Sequence changes in a minibinder designed against MhqR

A tryptophan on a strand of the bacterial helix-turn-helix transcriptional regulator MhqR was the most distinctive residue of the site targeted here, with lysines and further aromatic residues nearby. The starting design was a helical minibinder of 86 residues. All structures, and the effect of every mutation, were inferred by computation rather than measured.

Target sequence: MGTHFKGLKKEICALNSFIKLMRAADSLNSKVNNELAKVGLSESQFNVLDALYHLGPLTQKDLGKKLLRSGGNITMVIDNLEKRRYVKRKRWKDDRRFYIVHITEKGEEKIKNVLPGQVKLITEQMNGLNKNEQLELQKLCKKVGLKD

Starting binder sequence: MSVYQYLAFFSEEIYDLAQGFSPEELAHLERLFEENRPLLEAGVEEFRALRGTLGAREARRQPAFRRARGFVEREVLAEAERRARR

Predicted starting complex, target first:
Amino acid sequence: MGTHFKGLKKEICALNSFIKLMRAADSLNSKVNNELAKVGLSESQFNVLDALYHLGPLTQKDLGKKLLRSGGNITMVIDNLEKRRYVKRKRWKDDRRFYIVHITEKGEEKIKNVLPGQVKLITEQMNGLNKNEQLELQKLCKKVGLKD
Amino acid sequence: MSVYQYLAFFSEEIYDLAQGFSPEELAHLERLFEENRPLLEAGVEEFRALRGTLGAREARRQPAFRRARGFVEREVLAEAERRARR
Repeated sequence: MGTHFKGLKKEICALNSFIKLMRAADSLNSKVNNELAKVGLSESQFNVLDALYHLGPLTQKDLGKKLLRSGGNITMVIDNLEKRRYVKRKRWKDDRRFYIVHITEKGEEKIKNVLPGQVKLITEQMNGLNKNEQLELQKLCKKVGLKD
Repeated sequence: MSVYQYLAFFSEEIYDLAQGFSPEELAHLERLFEENRPLLEAGVEEFRALRGTLGAREARRQPAFRRARGFVEREVLAEAERRARR
């Protein structure tokens, strides 16, 4: 469904492009989050585990920056993961604002078990586009996302 | 990566040891780490490339990671030894 706005063709085209992009993203995110819920993870929790798994230990600040898209309170997300023993955090000296977050062995097992299903789901959802269309989508999204 | 992130990345025990260092001792380590950034980054990049295939434990046993960890451990222990002589 497109825009209801009456205006210049340029404006209508821009609004329709924005609406369709947001609708597609919301649909994909809903499917991904529904599958994550089956394994007891929120989107933010998965993204933290995924980042730590692939990148190694990261500061809480870096994790917050990497996870802006998913929203929420990064401190609360890390607190919940720590309570579940998926991560641990260590302060540097007495600076309460400076934490390095480590994934635990339990967290590694969790993300290792979850990742293949998430990859399969996303691959299946993108199958409506051929390879060239997926590459073009990547280019167009980058162009839109990097505009100042 | 900061000196703190390198310490945590390569050895939790050495990270803990360095908590007792003065600002001057940490600045010395920071200069050493900057001078040896290619060595440290090679270890980081190897781990990140291999941890998914090999798992974290085996990825830490690979050559570039081991060389970077050895450098980090050696330099922190040397700094701790200088502190003890004071």

In the starting model, the binder's first two helices lay against the target strands bearing Trp92, Phe98 and Ile100, while its third helix reached target Tyr53 and Leu55. Each variant was made from, and compared with, the best design so far. Mutations always refer to the binder.

1. With lysine in place of Tyr15, predicted affinity for the target was far lower than that of the starting design. The tyrosine, on the second helix, had packed against target Trp92 and Ile100 and hydrogen-bonded to the backbone of Arg91. No reliable binding pose emerged for the variant, which was discarded. Lysine probably could not replace the broad ring surface, and it would bring a positive charge close to target Lys90.

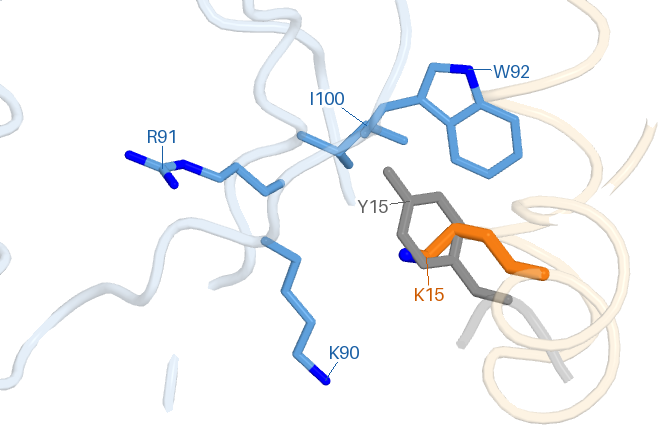
Lysine in place of binder Tyr15 near target Lys90, Arg91, Trp92 and Ile100, with the old side chain gray, the new one orange and target residues blue. The close-ups each come from a single predicted structure, whose polar contacts are dashed; the discussion ignores those that don't recur across predictions.

2. The variant with asparagine in place of Gln5, glutamine in place of Ala8, lysine in place of Glu12 and serine in place of Phe21 was predicted to bind much less strongly. On the target, Gln5 had contacted Thr59 and Asp62, Ala8 had rested on Ile100, Glu12 had formed a salt bridge with Lys88, and the backbone of Phe21 had bonded to Lys93. Reversing the charge opposite Lys88 was a plausible liability, but the variant could not be placed with confidence and no mutation could be singled out.

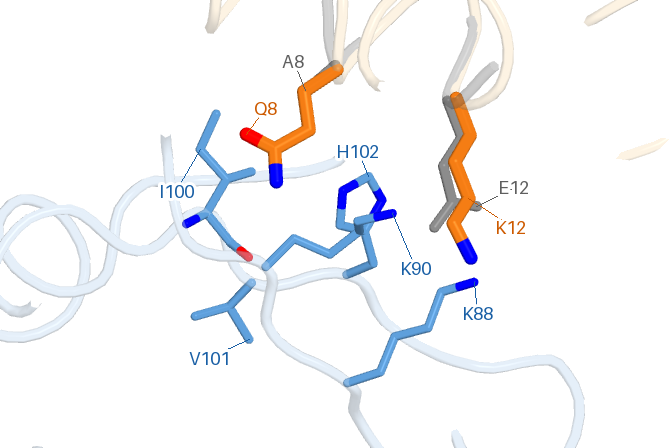
Lysine in place of Glu12 and glutamine in place of Ala8, laid onto the earlier pose near target Lys88, Lys90, Ile100 and His102.

3. Methionine in place of Arg48 was flagged for a possible large loss of predicted affinity. From the third helix, the arginine had lain against target Leu55 and hydrogen-bonded to its backbone. Methionine is similarly long and flexible but cannot donate that bond, which may explain why no convincing complex was obtained.

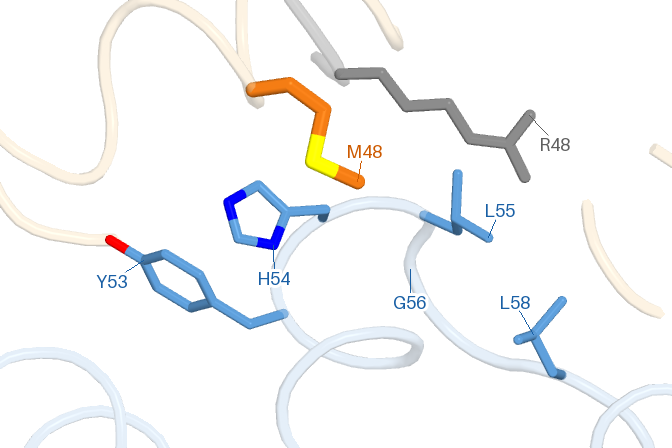
Methionine in place of Arg48, beside target Tyr53, His54, Leu55 and Gly56.

4. Introducing leucine in place of Phe9 sharply decreased the binder's predicted affinity. The phenylalanine, on the first helix, had packed on target Pro57, and the variant's pose was uncertain. Aromatic rings stack well against proline, so hydrophobic character alone was apparently insufficient here.

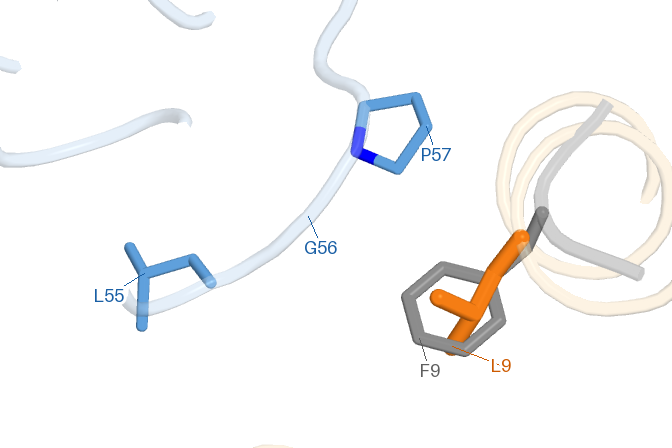
Leucine in place of Phe9, near target Leu55, Gly56 and Pro57.

5. For the variant with lysine in place of Leu26, computed affinity declined steeply. This third-helix leucine had joined binder Tyr4, Leu7, Tyr15 and Gln19 in surrounding target Trp92. A charged group was probably costly in that largely nonpolar pocket, although there was no dependable pose to inspect. The starting design remained the best so far.

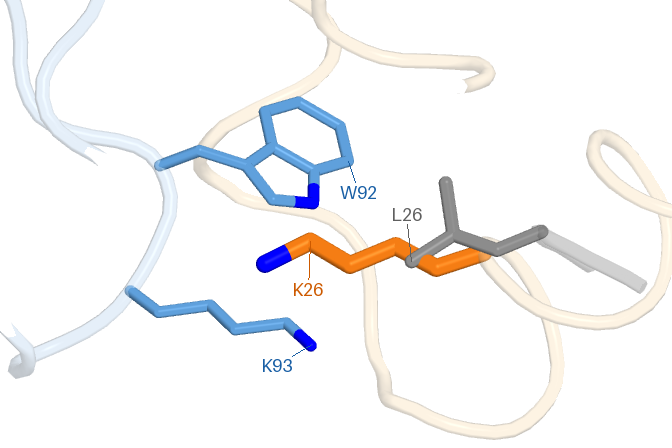
Lysine in place of Leu26, next to target Trp92 and Lys93.

6. With glutamate in place of Asp16, aspartate in place of Gln19, and isoleucine in place of both Arg51 and Gly52, predicted affinity was far lower. Asp16 had paired with target Lys90, and Gln19 had bonded to the backbone of target Arg91 and Lys93. Arg51 had engaged target Tyr53 and Glu108, while Gly52 only grazed Tyr53. The variant's placement was unresolved, and lost hydrogen-bond donors at positions 19 and 51 were among several possible causes.

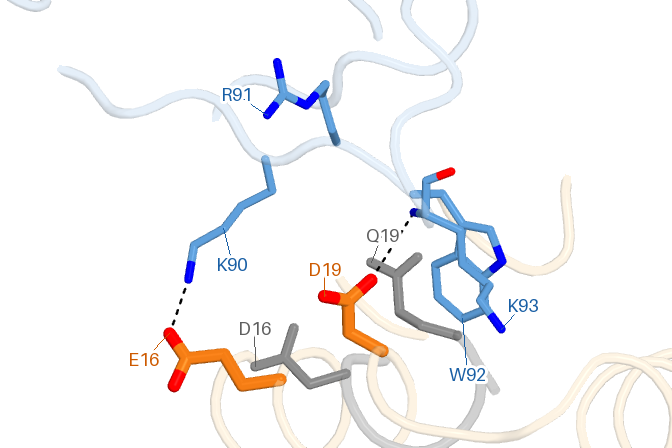
Aspartate in place of Gln19 and glutamate in place of Asp16, along target Lys90, Arg91, Trp92 and Lys93.

7. The variant with tyrosine in place of Ala8, glutamate in place of Gln19, phenylalanine in place of Leu29 and glutamate in place of Ala42 was expected to bind less strongly. Leu29 and Ala42 had made no consistent target contact. Tyrosine may have crowded target Ile100, and glutamate at position 19 lacked the amide that could donate bonds to the target backbone. Without a trustworthy pose these effects could not be separated, and the mutations were dropped.

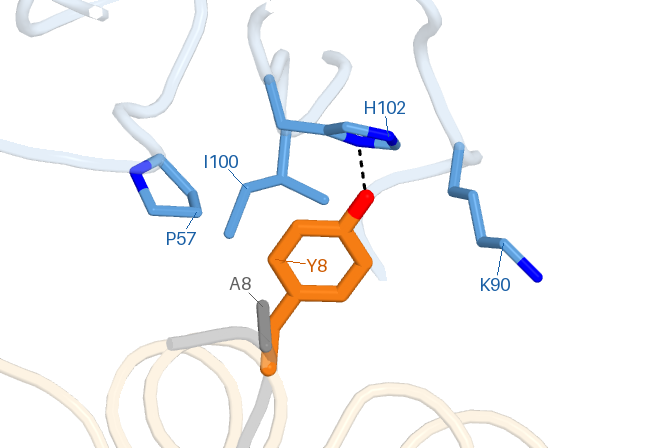
Tyrosine in place of Ala8, near target Pro57, Lys90, Ile100 and His102.

8. Asparagine in place of Gln19 was flagged for a possible gain in predicted affinity. The shorter amide kept the hydrogen bonds to the backbone of target Arg91 and Lys93 and the packing on Trp92. Its own backbone also bonded to Lys93, and binder Tyr4 gained contact with target Thr59. The same chemistry on a shorter side chain may have allowed a closer fit, and this variant became the best design so far.

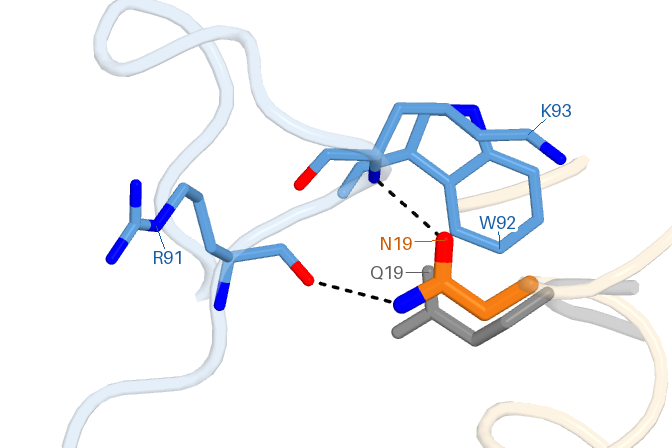
Asparagine in place of Gln19, alongside target Arg91, Trp92 and Lys93.

9. Introducing phenylalanine in place of Arg51 greatly decreased predicted affinity. The arginine had packed on target Tyr53 and His54, bonded to the Tyr53 backbone and formed a salt bridge with Glu108. A phenyl ring could offer packing but neither polar interaction, a likely reason that the variant found no well-defined pose.

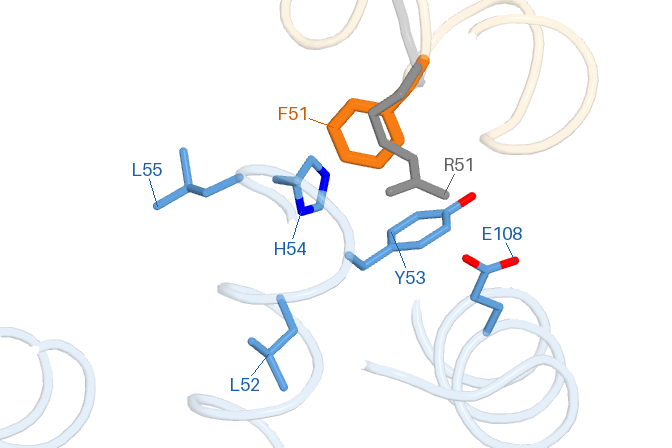
Phenylalanine in place of Arg51, near target Tyr53, His54 and Glu108.

10. For the variant with aspartate in place of Gln5, arginine in place of Glu12, glutamate in place of Tyr15 and valine in place of Arg51, computed affinity declined markedly. In the best design so far, Glu12 engaged target His102 as well as Lys88. The mutations would set like charges opposite target Asp62 and Lys88, remove a ring from Trp92 and break the bridge to Glu108. Any of these could have contributed, and no pose was credible enough to distinguish them.

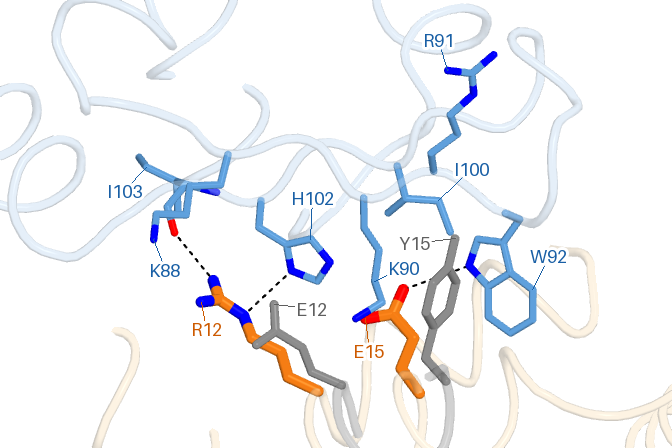
Glutamate in place of Tyr15 and arginine in place of Glu12, facing target Lys88, Lys90, Trp92, Ile100 and His102.

11. With arginine in place of Tyr4, predicted affinity was higher. The tyrosine, on the first helix, had packed on target Thr59, Trp92, Phe98 and Ile100. Arginine retained Trp92 and Phe98 and added a salt bridge to target Asp95, consistent with its ability to lie against aromatic rings while pairing with an acid. This apparently outweighed the lost packing and the loss of bonds from the backbone of binder Asn19 and Phe21 to target Lys93. The mutation was carried forward.

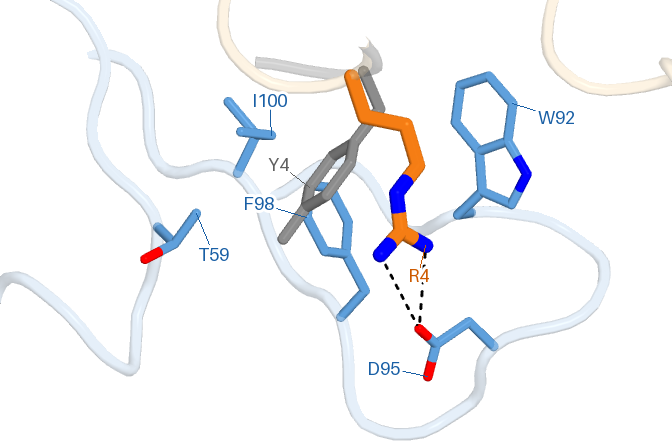
Arginine in place of Tyr4, among target Thr59, Trp92, Asp95, Phe98 and Ile100.

12. The variant with phenylalanine in place of Arg4, tyrosine in place of Ala8, tryptophan in place of Glu12 and isoleucine in place of Tyr15 was predicted to bind far less strongly. It gave up the salt bridges to target Asp95 and Lys88, enlarged the residue over Ile100 and removed the ring at position 15. Its binding mode was undetermined, but added hydrophobic bulk seemed a poor substitute for matched charge and shape.

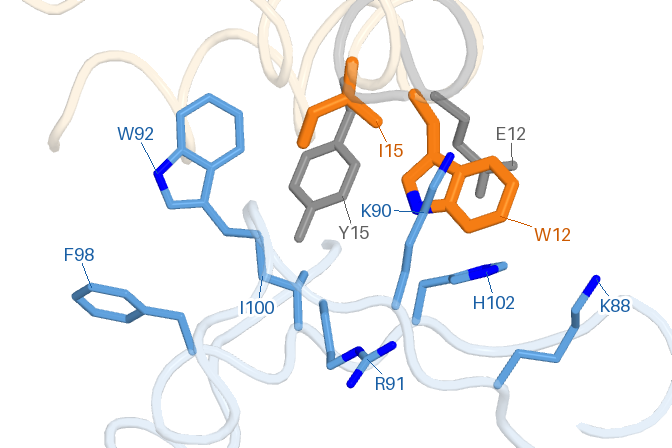
Isoleucine in place of Tyr15 and tryptophan in place of Glu12, near target Lys88, Lys90, Trp92, Phe98 and His102.

13. The combination of aspartate in place of Ser2, phenylalanine in place of Tyr15, glycine in place of Ser22 and isoleucine in place of Ala59 was flagged for a possible gain in computed affinity. Phe15 preserved the packing on target Lys90, Trp92, Phe98 and Ile100 while giving up the bond to the Arg91 backbone, suggesting that the hydroxyl was dispensable. Position 2 only brushed Phe98 before and after, and binder positions 22 and 59 had no persistent target contact. Elsewhere, binder Gln5 gained packing on Phe98 and Glu12 a salt bridge to Lys90. The gain could not be assigned to one mutation, and all four were carried forward.

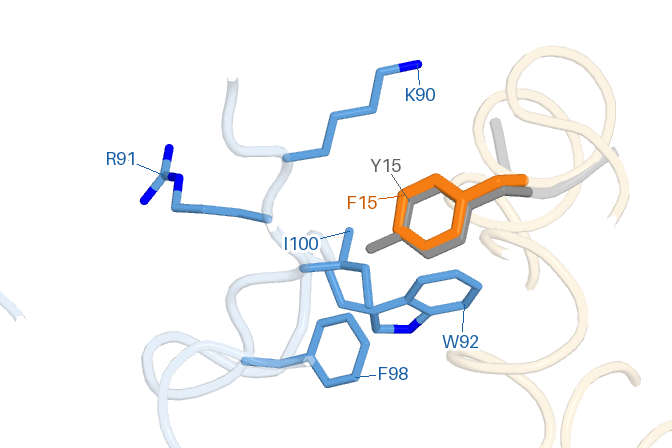
Phenylalanine in place of Tyr15, beside target Lys90, Arg91, Trp92, Phe98 and Ile100.

14. Introducing proline in place of Gly20 decreased predicted affinity by a wide margin and left the pose uncertain. The glycine had made only glancing contact with target Lys93, so contacts did not explain the result. Proline may have distorted the end of the second helix, next to binder Asn19.

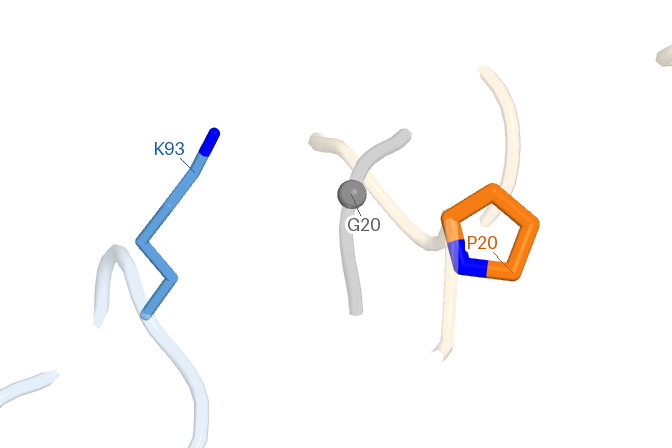
Proline in place of Gly20, laid onto the earlier pose near target Lys93.

15. For the variant with tyrosine in place of Arg4, alanine in place of Phe15, glutamate in place of Asn19 and glutamine in place of Arg48, computed affinity fell substantially. The mutations removed the partner of target Asp95, the ring against Trp92 and the amide facing Arg91 and Lys93, and shortened the side chain reaching Leu55. No stable placement was found, and the individual costs remained unknown.

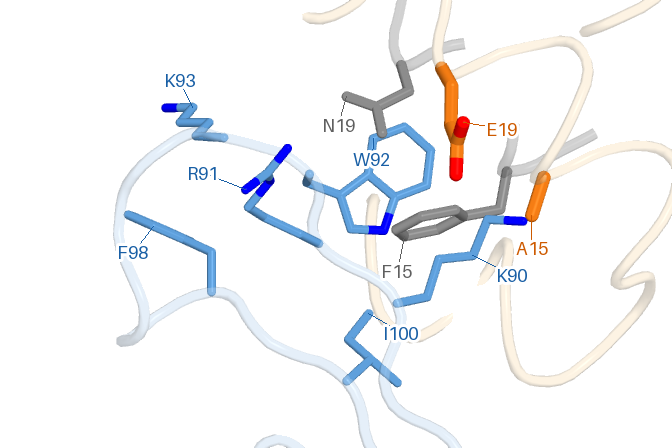
Glutamate in place of Asn19 and alanine in place of Phe15, near target Lys90, Arg91, Trp92, Lys93 and Phe98.

16. With arginine in place of Glu81, predicted affinity was similar. Neither residue, on the fifth helix, contacted the target consistently, which probably explains why the charge reversal was tolerated. Binder Asn19 lost its packing on target Lys93 without evident cost. The mutation was not retained.

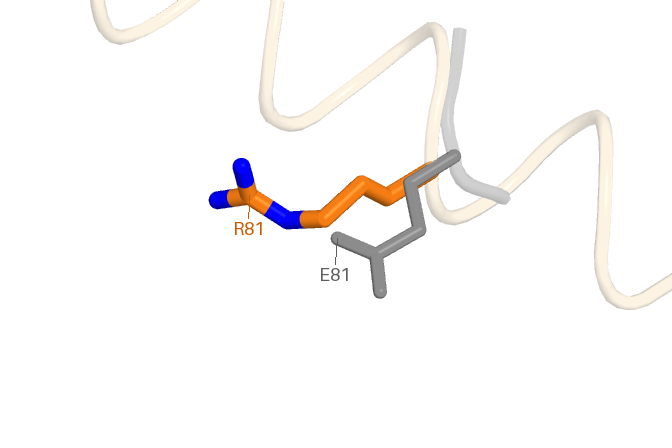
Arginine in place of Glu81, with no target residue close enough to be drawn.

The best design overall was variant 13, which differed from the start by Asp2, Arg4, Phe15, Asn19, Gly22 and Ile59. Its interface was modelled with confidence, and its predicted affinity was far higher than that of the starting design.

Final binder sequence: MDVRQYLAFFSEEIFDLANGFGPEELAHLERLFEENRPLLEAGVEEFRALRGTLGAREIRRQPAFRRARGFVEREVLAEAERRARR

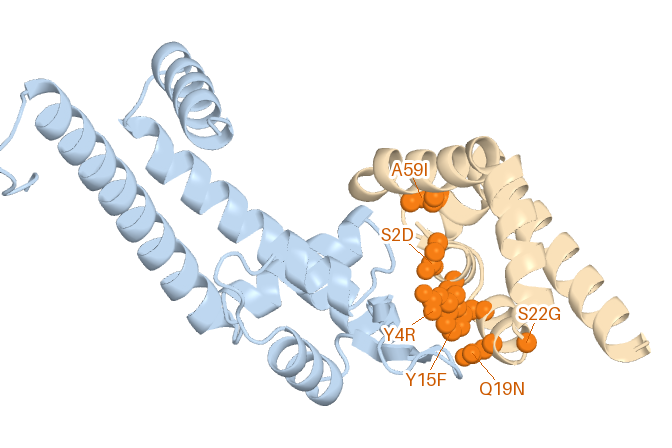
The final complex, with the target pale blue, the binder pale orange and side chains that differ from the start shown as orange spheres.

Taken together, the predictions favored enclosing target Trp92 with an aromatic ring at binder position 15, leucines at positions 7 and 26, and an arginine at position 4 that also reached target Asp95. They favored a short amide at position 19 against the target backbone, phenylalanine at position 9 on target Pro57, and arginines at positions 48 and 51 to bond to the backbone of target Leu55 and Tyr53, the latter arginine also pairing with Glu108. Acids at binder positions 12 and 16, opposite target Lys88 and Lys90, and alanine at position 8, over Ile100, also persisted, although these were changed only in combinations. The predictions disfavored lysine at positions 15 and 26, leucine at position 9, nonpolar replacements for Arg48 or Arg51, and proline at position 20. Less directly, they argued against an acid at position 19 or a positive charge at position 12.